Reshaping a minibinder against a FecR domain protein

The target is a FecR protein domain-containing protein from Methylovorus sp. MM2. Its site consists mainly of the strands and loops from T122 to P139 in the sequence below.

Target sequence: MLALCFSHELLAATENLPAGKLKVVNGNVQIVRSGQSMSAKVGDYLNALDEIVTGPNSSAGITMQDDTLMSMGPNSRLALNQYAYDPVTNEGKLDASLIKGALRFISGIIGKTSPRSVAIRTPVSTIGIRGTDFIVEVPDGQ

Starting binder: EPPLVIRVNEDGELEILFPNPEDFEITIYGEDGKVIARIRQLSPSELEIIDEDGTREIFNFTSPDDVIRLPLTREQ

In silico complex, binder last:
Amino acid sequence: MLALCFSHELLAATENLPAGKLKVVNGNVQIVRSGQSMSAKVGDYLNALDEIVTGPNSSAGITMQDDTLMSMGPNSRLALNQYAYDPVTNEGKLDASLIKGALRFISGIIGKTSPRSVAIRTPVSTIGIRGTDFIVEVPDGQ
Amino acid sequence: EPPLVIRVNEDGELEILFPNPEDFEITIYGEDGKVIARIRQLSPSELEIIDEDGTREIFNFTSPDDVIRLPLTREQ
């Protein structure tokens, strides 16, 4: 009767290869995955299609597989729309949406070798940035 | 010193603050994926903006507190 639930979770975890890892969690931080919200902790892995949500007086620090660093300020929502990184060729793609709040982005290998492969989406436009360290801010639309 | 800041303001415009002498380039894409503006730093006090029809404009900063606003519906 209970045989149906064991293999599906393992297959889902195997099919969702990690894109990054939470290195800093202050206050209330949630990971939204497949429509479900989970409290985040340091060391939690992040997959493509995850969203990270920070509450008031909260922050998160993320290290991606290519050493990209992303820091989220309070009241922020970040969606990892697409992520791929090949450590042999250093080619990859990072497409993220900052739905609201603040994101500090420190370029890793993808952004340094292929800046056109990095896109930060906002409610008004998509931004490609060639730079080492920058902040994107989006007001709370409510 | 603060890093480069790109902010969406309440009017839906992009603001660029603290254009640090660090070499940077910003490309703005429309909903169809086409480039609608490119912004790059030419010198510690000068930005080049090229809109979707190829028109170039040079902005000169006079203060570190200057803010550049880019309306997204025309050349900026």
């Amino acid at each position: 009767m209970l045989a149906l639930c064991f293999s599906h979770e393992l297959l889902a975890a195997t099919e969702n290869l990690p894109a990054g890892k939470l290195k800093v969690v202050n206050g209330n931080v949630q990971i939204v995955r497949s429509g479900q919200s989970m409290s985040a902790k340091v060391g939690d892995y992040l997959n493509a299609l995850d969203e990270i949500v920070t509450g008031p007086n909260s922050s998160a620090g993320i290290t991606m597989q290519d050493d990209t660093l992303m820091s989220m300020g309070p009241n922020s929502r970040l969606a990892l729309n697409q992520y791929a990184y090949d450590p042999v060729t250093n080619e990859g793609k990072l497409d993220a949406s900052l739905i609201k709040g603040a994101l500090r982005f420190i370029s890793g290998i993808i952004g340094k070798t292929s800046p056109r492969s990095v896109a930060i989406r906002t409610p008004v436009s998509t931004i490609g940035i060639r730079g080492t360290d920058f902040i994107v801010e989006v007001p709370d639309g409510q | 010193e603060p890093p480069l800041v790109i902010r969406v303001n309440e009017d839906g415009e992009l603001e660029i603050l603290f254009p640090n002498p660090e070499d940077f380039e910003i490309t703005i894409y429309g909903e169809d994926g086409k480039v609608i503006a490119r912004i790059r730093q030419l010198s510690p006090s000068e930005l080049e903006i090229i809109d979707e029809d190829g028109t170039r404009e040079i902005f000169n900063f006079t203060s570190p507190d200057d803010v550049i606003r880019l309306p997204l519906t025309r050349e900026q």

Nothing here has been tested in an assay: the structures and all effects on binding are a model's predictions. The binder has 76 residues, so positions above 100 always belong to the target. Each round makes replacements in the baseline, the best design so far.

1. Problem: Binder Y29 rests against target T126 and shares a backbone hydrogen bond with it, while I50 has no lasting target contact. In which direction does Y29→E + I50→T push predicted binding? Solution: Downward, so the baseline stands. E29 keeps the hydrogen bond but loses the packing, and P2 takes over from P3 against target I135. The lost packing may matter, though this pair cannot separate the replacements.

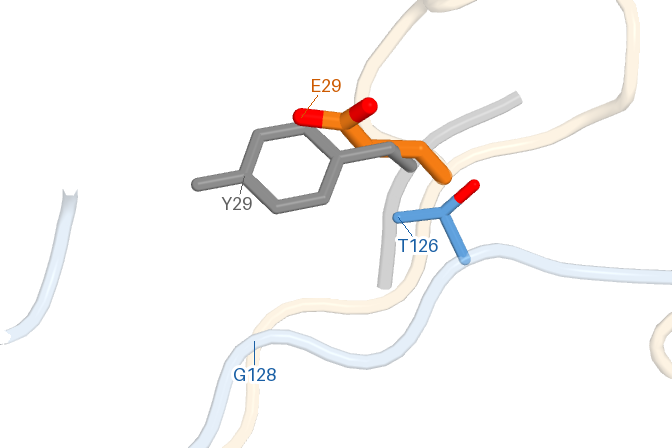
Y29→E beside target T126 and G128, with the old side chain gray, the new one orange and target residues blue. Here and below, any dashes link polar atoms that lie close in one sampled model; the description keeps to bonds found in a majority of the models.

2. Problem: On the binder's first strand, V5 lies against target I135 and E137; on the third, F24 grazes R130. In what direction, if any, would V5→L + F24→E move modelled binding? Solution: Sharply downward. L5 keeps valine's partners, and E24 only brushes target T132 and D133. The contacts explain little, but trading an aromatic ring for a charge could unsettle the binder's fold.

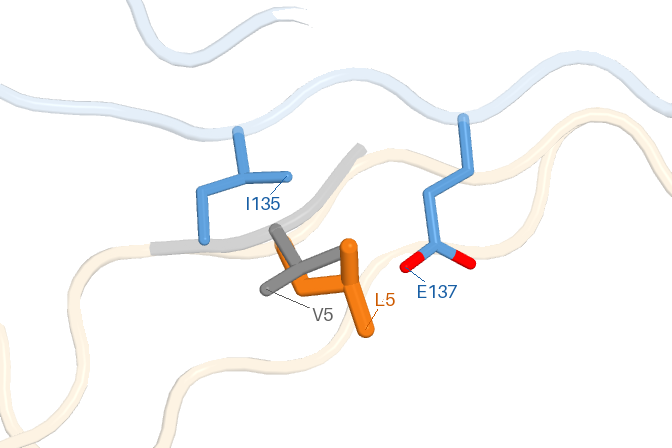
V5→L with target I135 and E137.

3. Problem: Binder V8 nestles among target T122, V124, V138 and P139 and bonds to E137's backbone. E25 meets target R130 through packing, a backbone hydrogen bond and a salt bridge. Can V8→L + E25→D be regarded as beneficial for predicted engagement? Solution: No, it is highly detrimental, and no trustworthy pose emerges. Leucine may crowd the pocket, or the shorter aspartate may reach R130 poorly.

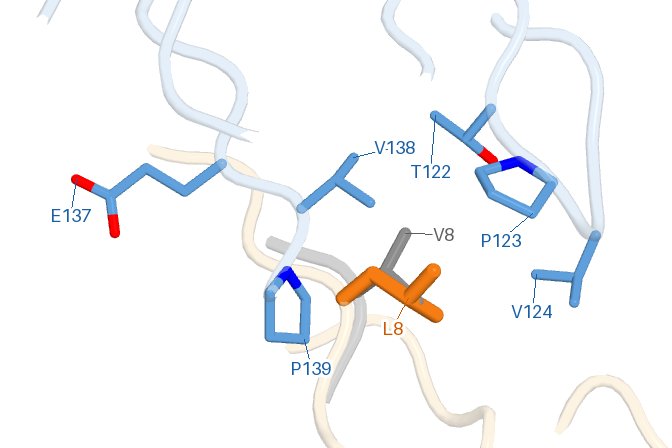
V8→L amid target T122, V124, V138 and P139.

4. Problem: Binder L4 touches target F134 and bonds to I135's backbone, and Y29 sits against T126. What does L4→Q + Y29→F do to computed affinity? Solution: It lowers it greatly, leaving the binder's placement uncertain. Phenylalanine removes only a hydroxyl, so polar glutamine in a hydrophobic spot is the likelier, though unproven, cause.

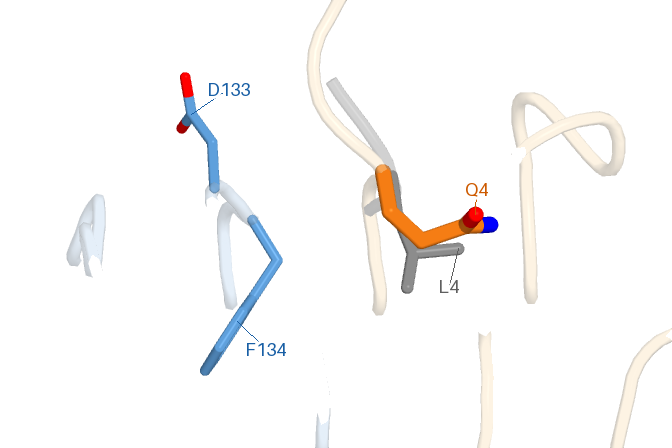
L4→Q near target D133 and F134.

5. Problem: Binder L4 leans on target F134, and G12 skims V124. Is L4→S + G12→Y expected to help or hurt? Solution: It hurts. S4 retains only the backbone bond to target I135. Y12 settles against V124, but V8 loses target V138 and L72 loses V124. Serine may offer too little hydrophobic surface, or tyrosine may displace its neighbors.

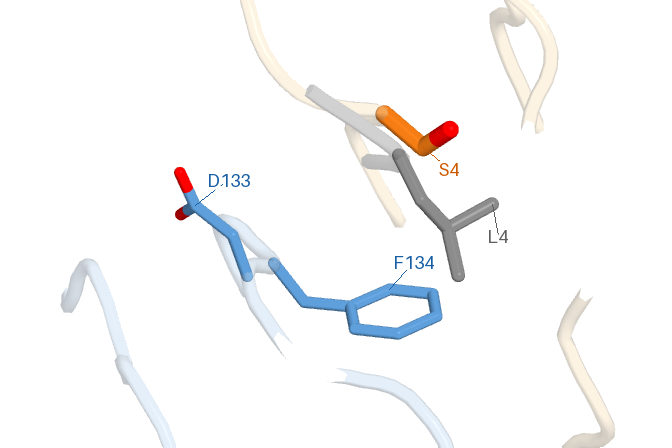
L4→S near target D133 and F134.

6. Problem: Binder I26 contacts target I129, while E31, in a loop, has no regular partner on the target. Should I26→L + E31→L be considered a predicted downgrade? Solution: No, an upgrade, and it becomes the baseline. L26 still meets I129, L31 reaches target V124, and P2 supplants P3 against I135. The added hydrophobic contact is a plausible reason, although neither replacement is tried alone.

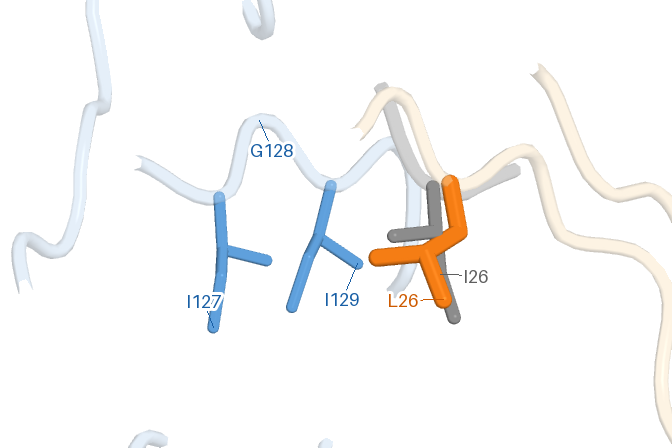
I26→L beside target I127, G128 and I129.

7. Problem: Binder L31 now rests on target V124. In which direction does L31→Y push modelled binding? Solution: Steeply downward. Y31 keeps V124 and even adds a hydrogen bond to the backbone of target P123. The contacts do not account for the drop; perhaps the long, rigid side chain fits this loop awkwardly.

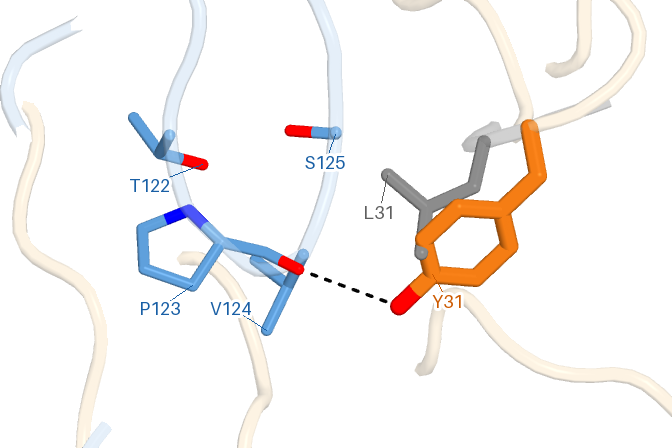
L31→Y by target P123 and V124.

8. Problem: Binder L4 touches target F134, and loop residue E10 makes no persistent contact. In what direction, if any, would L4→I + E10→D move predicted binding? Solution: It stays about level, and the baseline is retained. I4 keeps the backbone bond to target I135 but leaves F134, while D10 grazes P139. Since the serine and glutamine variants fared worse, hydrophobic character may matter more at position 4 than touching F134.

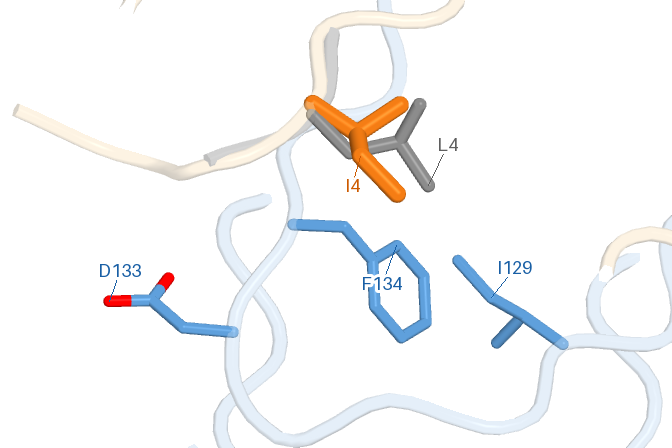
L4→I with target I129, D133 and F134.

9. Problem: Binder E25 lies along target R130 and forms a salt bridge with it. Can E25→R be regarded as beneficial for computed engagement? Solution: No, it is detrimental. The backbone bond and packing survive, and P3 regains target I135, but positive charge now faces positive charge. Turning attraction into repulsion probably explains the decline.

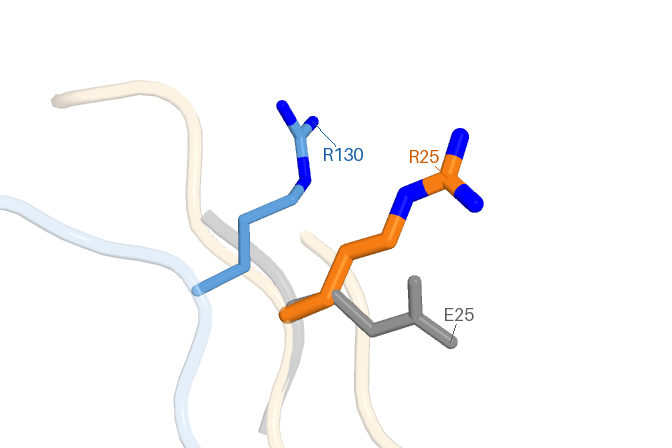
E25→R next to target R130.

10. Problem: Binder P3, just before the first strand, touches target D133. What does P3→I do to predicted affinity? Solution: It raises it, giving a new baseline. I3 sits against target G131 and forms a backbone hydrogen bond with D133; P2 also reaches D133, while L4 leaves F134. Unlike proline, isoleucine has a backbone NH to donate, which may let the strand pairing extend.

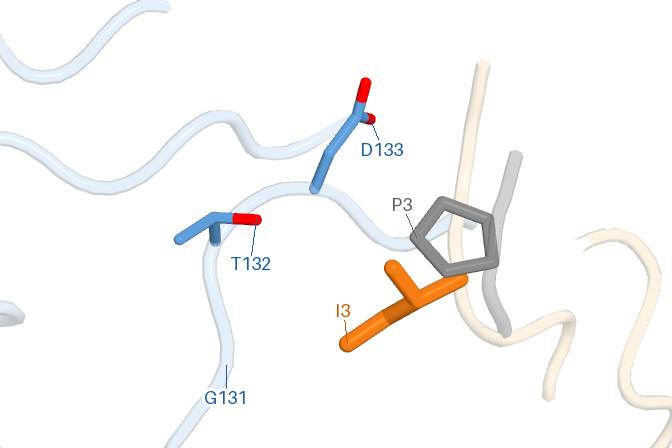
P3→I alongside target G131, T132 and D133.

11. Problem: Binder V8 fills the pocket of target T122, V124, V138 and P139, and E25 pairs with R130. Is V8→M + E25→Y expected to help or hurt? Solution: It hurts badly. Both backbone bonds remain, but M8 loses T122 and V138, and Y25 touches R130 without a salt bridge. Binder D23 also loses its bridge to R130, and L4 parts from I129. Poorer pocket fit and lost charge pairing could both contribute.

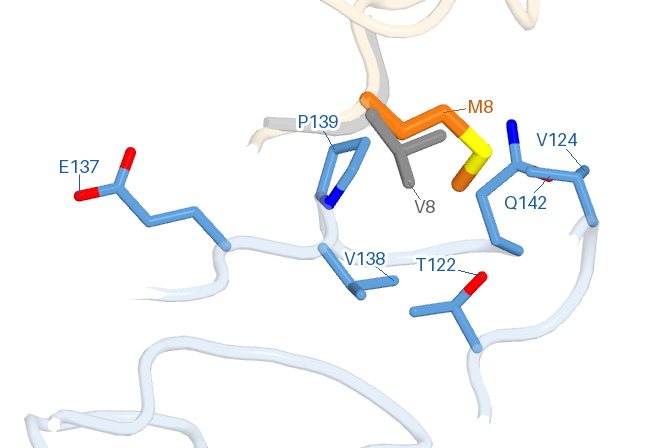
V8→M among target T122, V124, V138 and P139.

12. Problem: Binder Q41, on the fourth strand, makes no sustained target contact, and loop residue L72 touches target V124. Should Q41→F + L72→T be considered a predicted downgrade? Solution: No, an upgrade, and both replacements carry forward. F41 stays off the interface and T72 still touches V124, so the contacts leave the gain unexplained. An effect within the binder's own fold is possible.

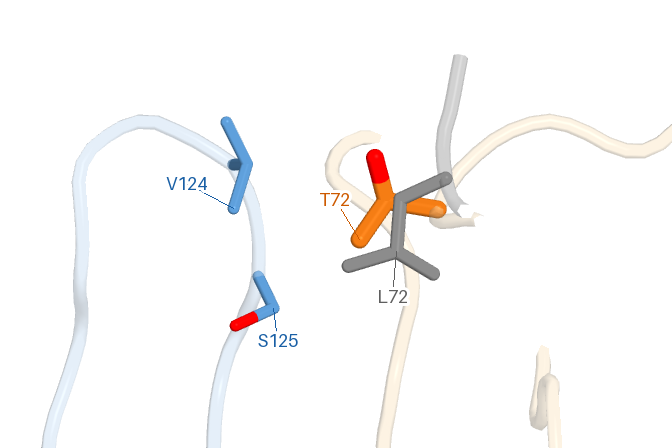
L72→T near target V124 and S125.

13. Problem: Binder V5 contacts target I135, and T27 shares a backbone hydrogen bond with G128. In which direction does V5→T + T27→I push computed binding? Solution: Essentially nowhere, so the baseline stands. Both interactions persist. I27 adds target P115 and R116, E25 reaches P115, and L4 regains F134. However, binder R38 now lies near R116, and repulsion may offset the extra packing.

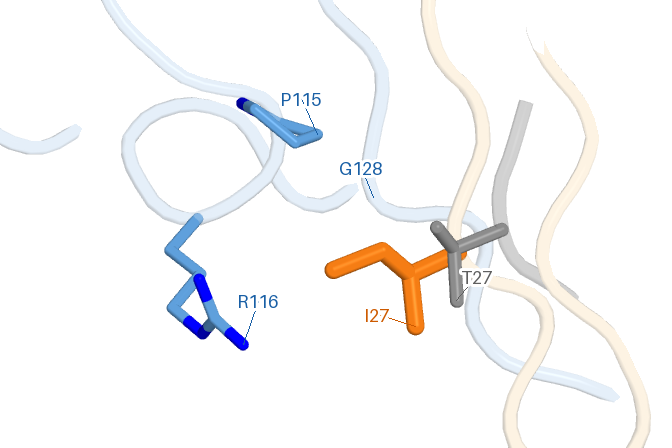
T27→I with target P115, R116 and G128.

14. Problem: Binder I50, on the fifth strand, does not reliably touch the target. In what direction, if any, would I50→T move predicted binding? Solution: It stays roughly put and is not adopted. T50 makes no lasting contact either. This points to Y29→E as the cause of the decline in round 1, although the baseline has since changed.

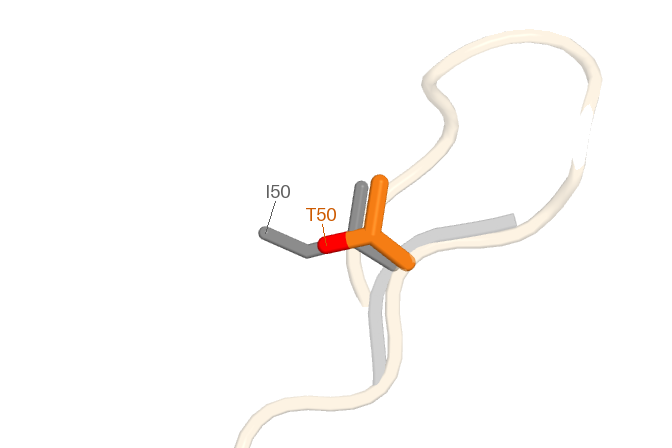
I50→T, with no target residue close enough to draw.

15. Problem: Binder E1 brushes target R104 and D133, and V5 rests on I135. Can E1→D + V5→T be regarded as beneficial for modelled engagement? Solution: No, it is about inconsequential, and the baseline holds. Both positions keep their partners, while L4 picks up target F134 and E25 picks up P115. Aspartate preserves the charge and threonine mimics valine's branched shape, which likely explains the tolerance.

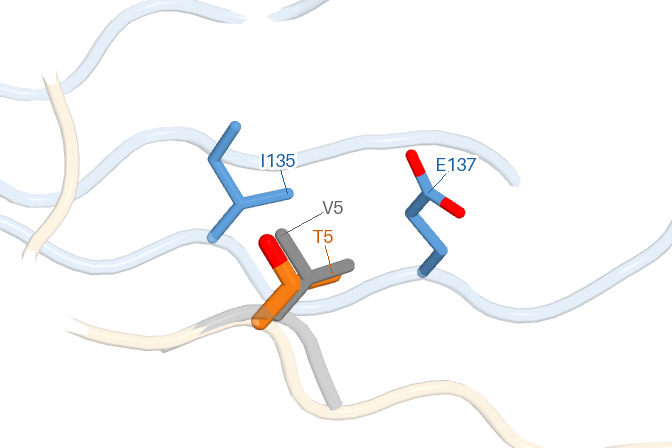
V5→T with target I135 and E137.

16. Problem: Binder E25 bridges to target R130, and L31 covers P123 and V124. What does E25→R + L31→D do to predicted affinity? Solution: It lowers it. R25 again puts like charges together, and D31 merely grazes V124. Aspartate seems a poor match for this nonpolar patch, but E25→R was unfavorable alone, so aspartate's share is unclear.

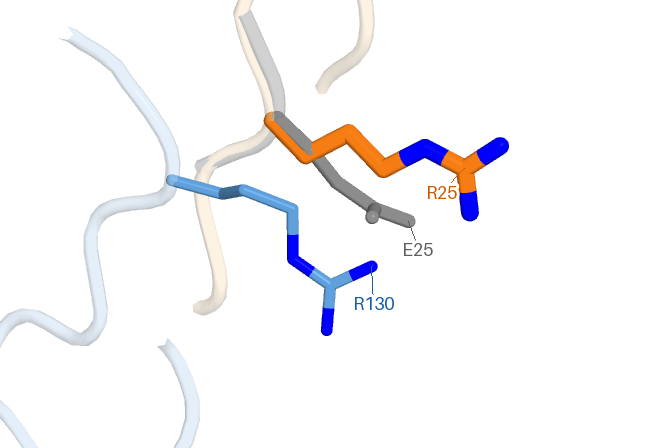
E25→R facing target R130.

17. Problem: Binder Y29 lies against target T126 and bonds to its backbone. Is Y29→L expected to help or hurt? Solution: Neither, to speak of, and tyrosine stays. L29 preserves both interactions, whereas glutamate lost the packing in round 1. The position appears to need nonpolar bulk, with the ring optional.

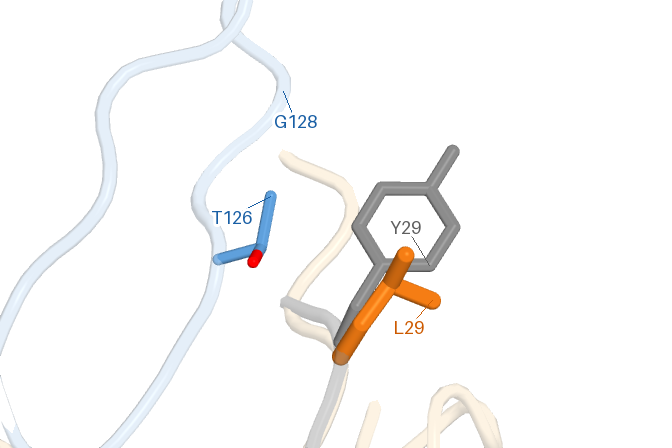
Y29→L beside target T126 and G128.

18. Problem: Binder P2 spans target D133, F134 and I135, while N60, on the sixth strand, has no stable target contact. Should P2→N + N60→T be considered a predicted downgrade? Solution: Yes, a large one. Neither new residue holds on to the target. I3 shifts to F134 and I135 and loses its backbone bond to D133; L4 gains F134, and L31 loses P123. Proline may keep this end in register, though N60→T cannot be ruled out.

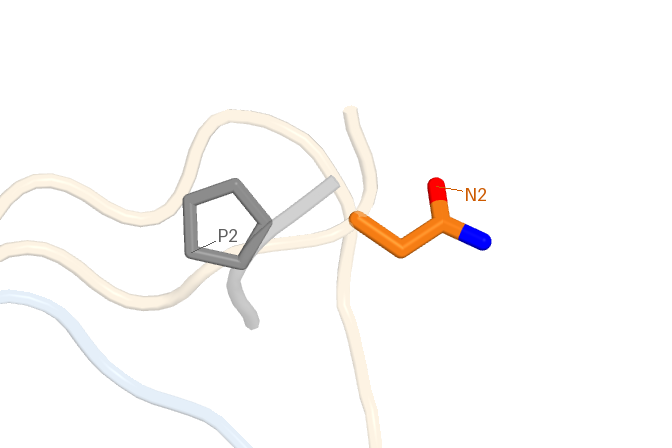
P2→N, with the old binder laid onto the new pose and no target residue close enough to draw.

19. Problem: Binder L14, on the second strand, lightly touches target V124 and S125, and E25 pairs with R130. In which direction does L14→R + E25→I push predicted binding? Solution: Far downward, with no dependable pose. Isoleucine cannot form the salt bridge, and arginine brings charge to a hydrophobic position; either could be responsible.

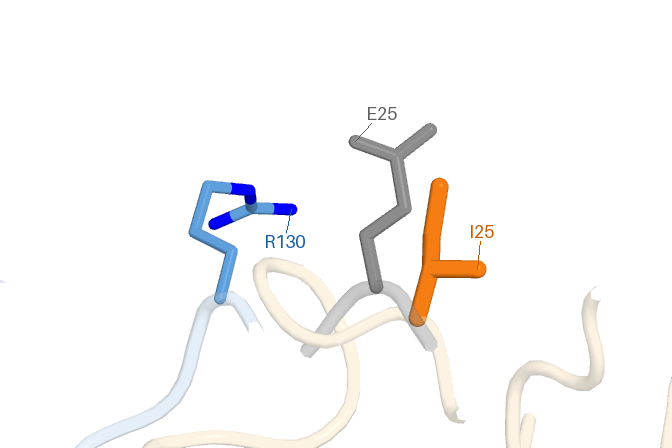
E25→I by target R130, with the variant laid onto the earlier design's pose.

The best design is the baseline from round 12, carrying P3→I + I26→L + E31→L + Q41→F + L72→T. It is predicted to bind far better than the start, and its interface is modelled with confidence.

Final binder: EPILVIRVNEDGELEILFPNPEDFELTIYGLDGKVIARIRFLSPSELEIIDEDGTREIFNFTSPDDVIRLPTTREQ

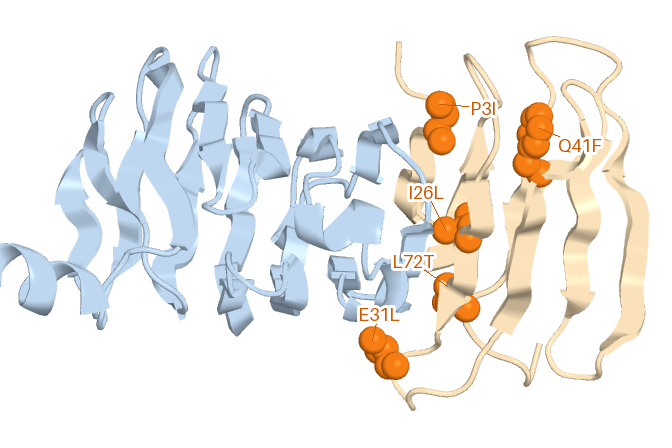
The whole final complex, target pale blue and binder pale orange, with side chains that differ from the start as orange spheres.

The predictions favor a binder that pairs backbones with this target along two stretches: binder positions 3 to 8 with target D133, I135 and E137, and positions 25 to 29 with R130, G128 and T126. They favor proline at 2 and isoleucine over proline at 3. Hydrophobic side chains at 4, 6, 26 and 28 cover target I127 and I129, and compact V8 fills the pocket of T122, V124, V138 and P139. Position 5 accepts valine or threonine, 29 accepts tyrosine or leucine, and leucine at 31 suits P123 and V124. Binder D23 and E25 complement target R130, while R7 pairs with E137.

The clearest things to avoid, on these predictions, are arginine at 25 and tyrosine at 31, each unfavorable alone. Longer side chains at 8, polar ones at 4, glutamate at 24 or 29, arginine at 14, asparagine at 2 and other departures from E25 also look risky, though that evidence comes from paired replacements.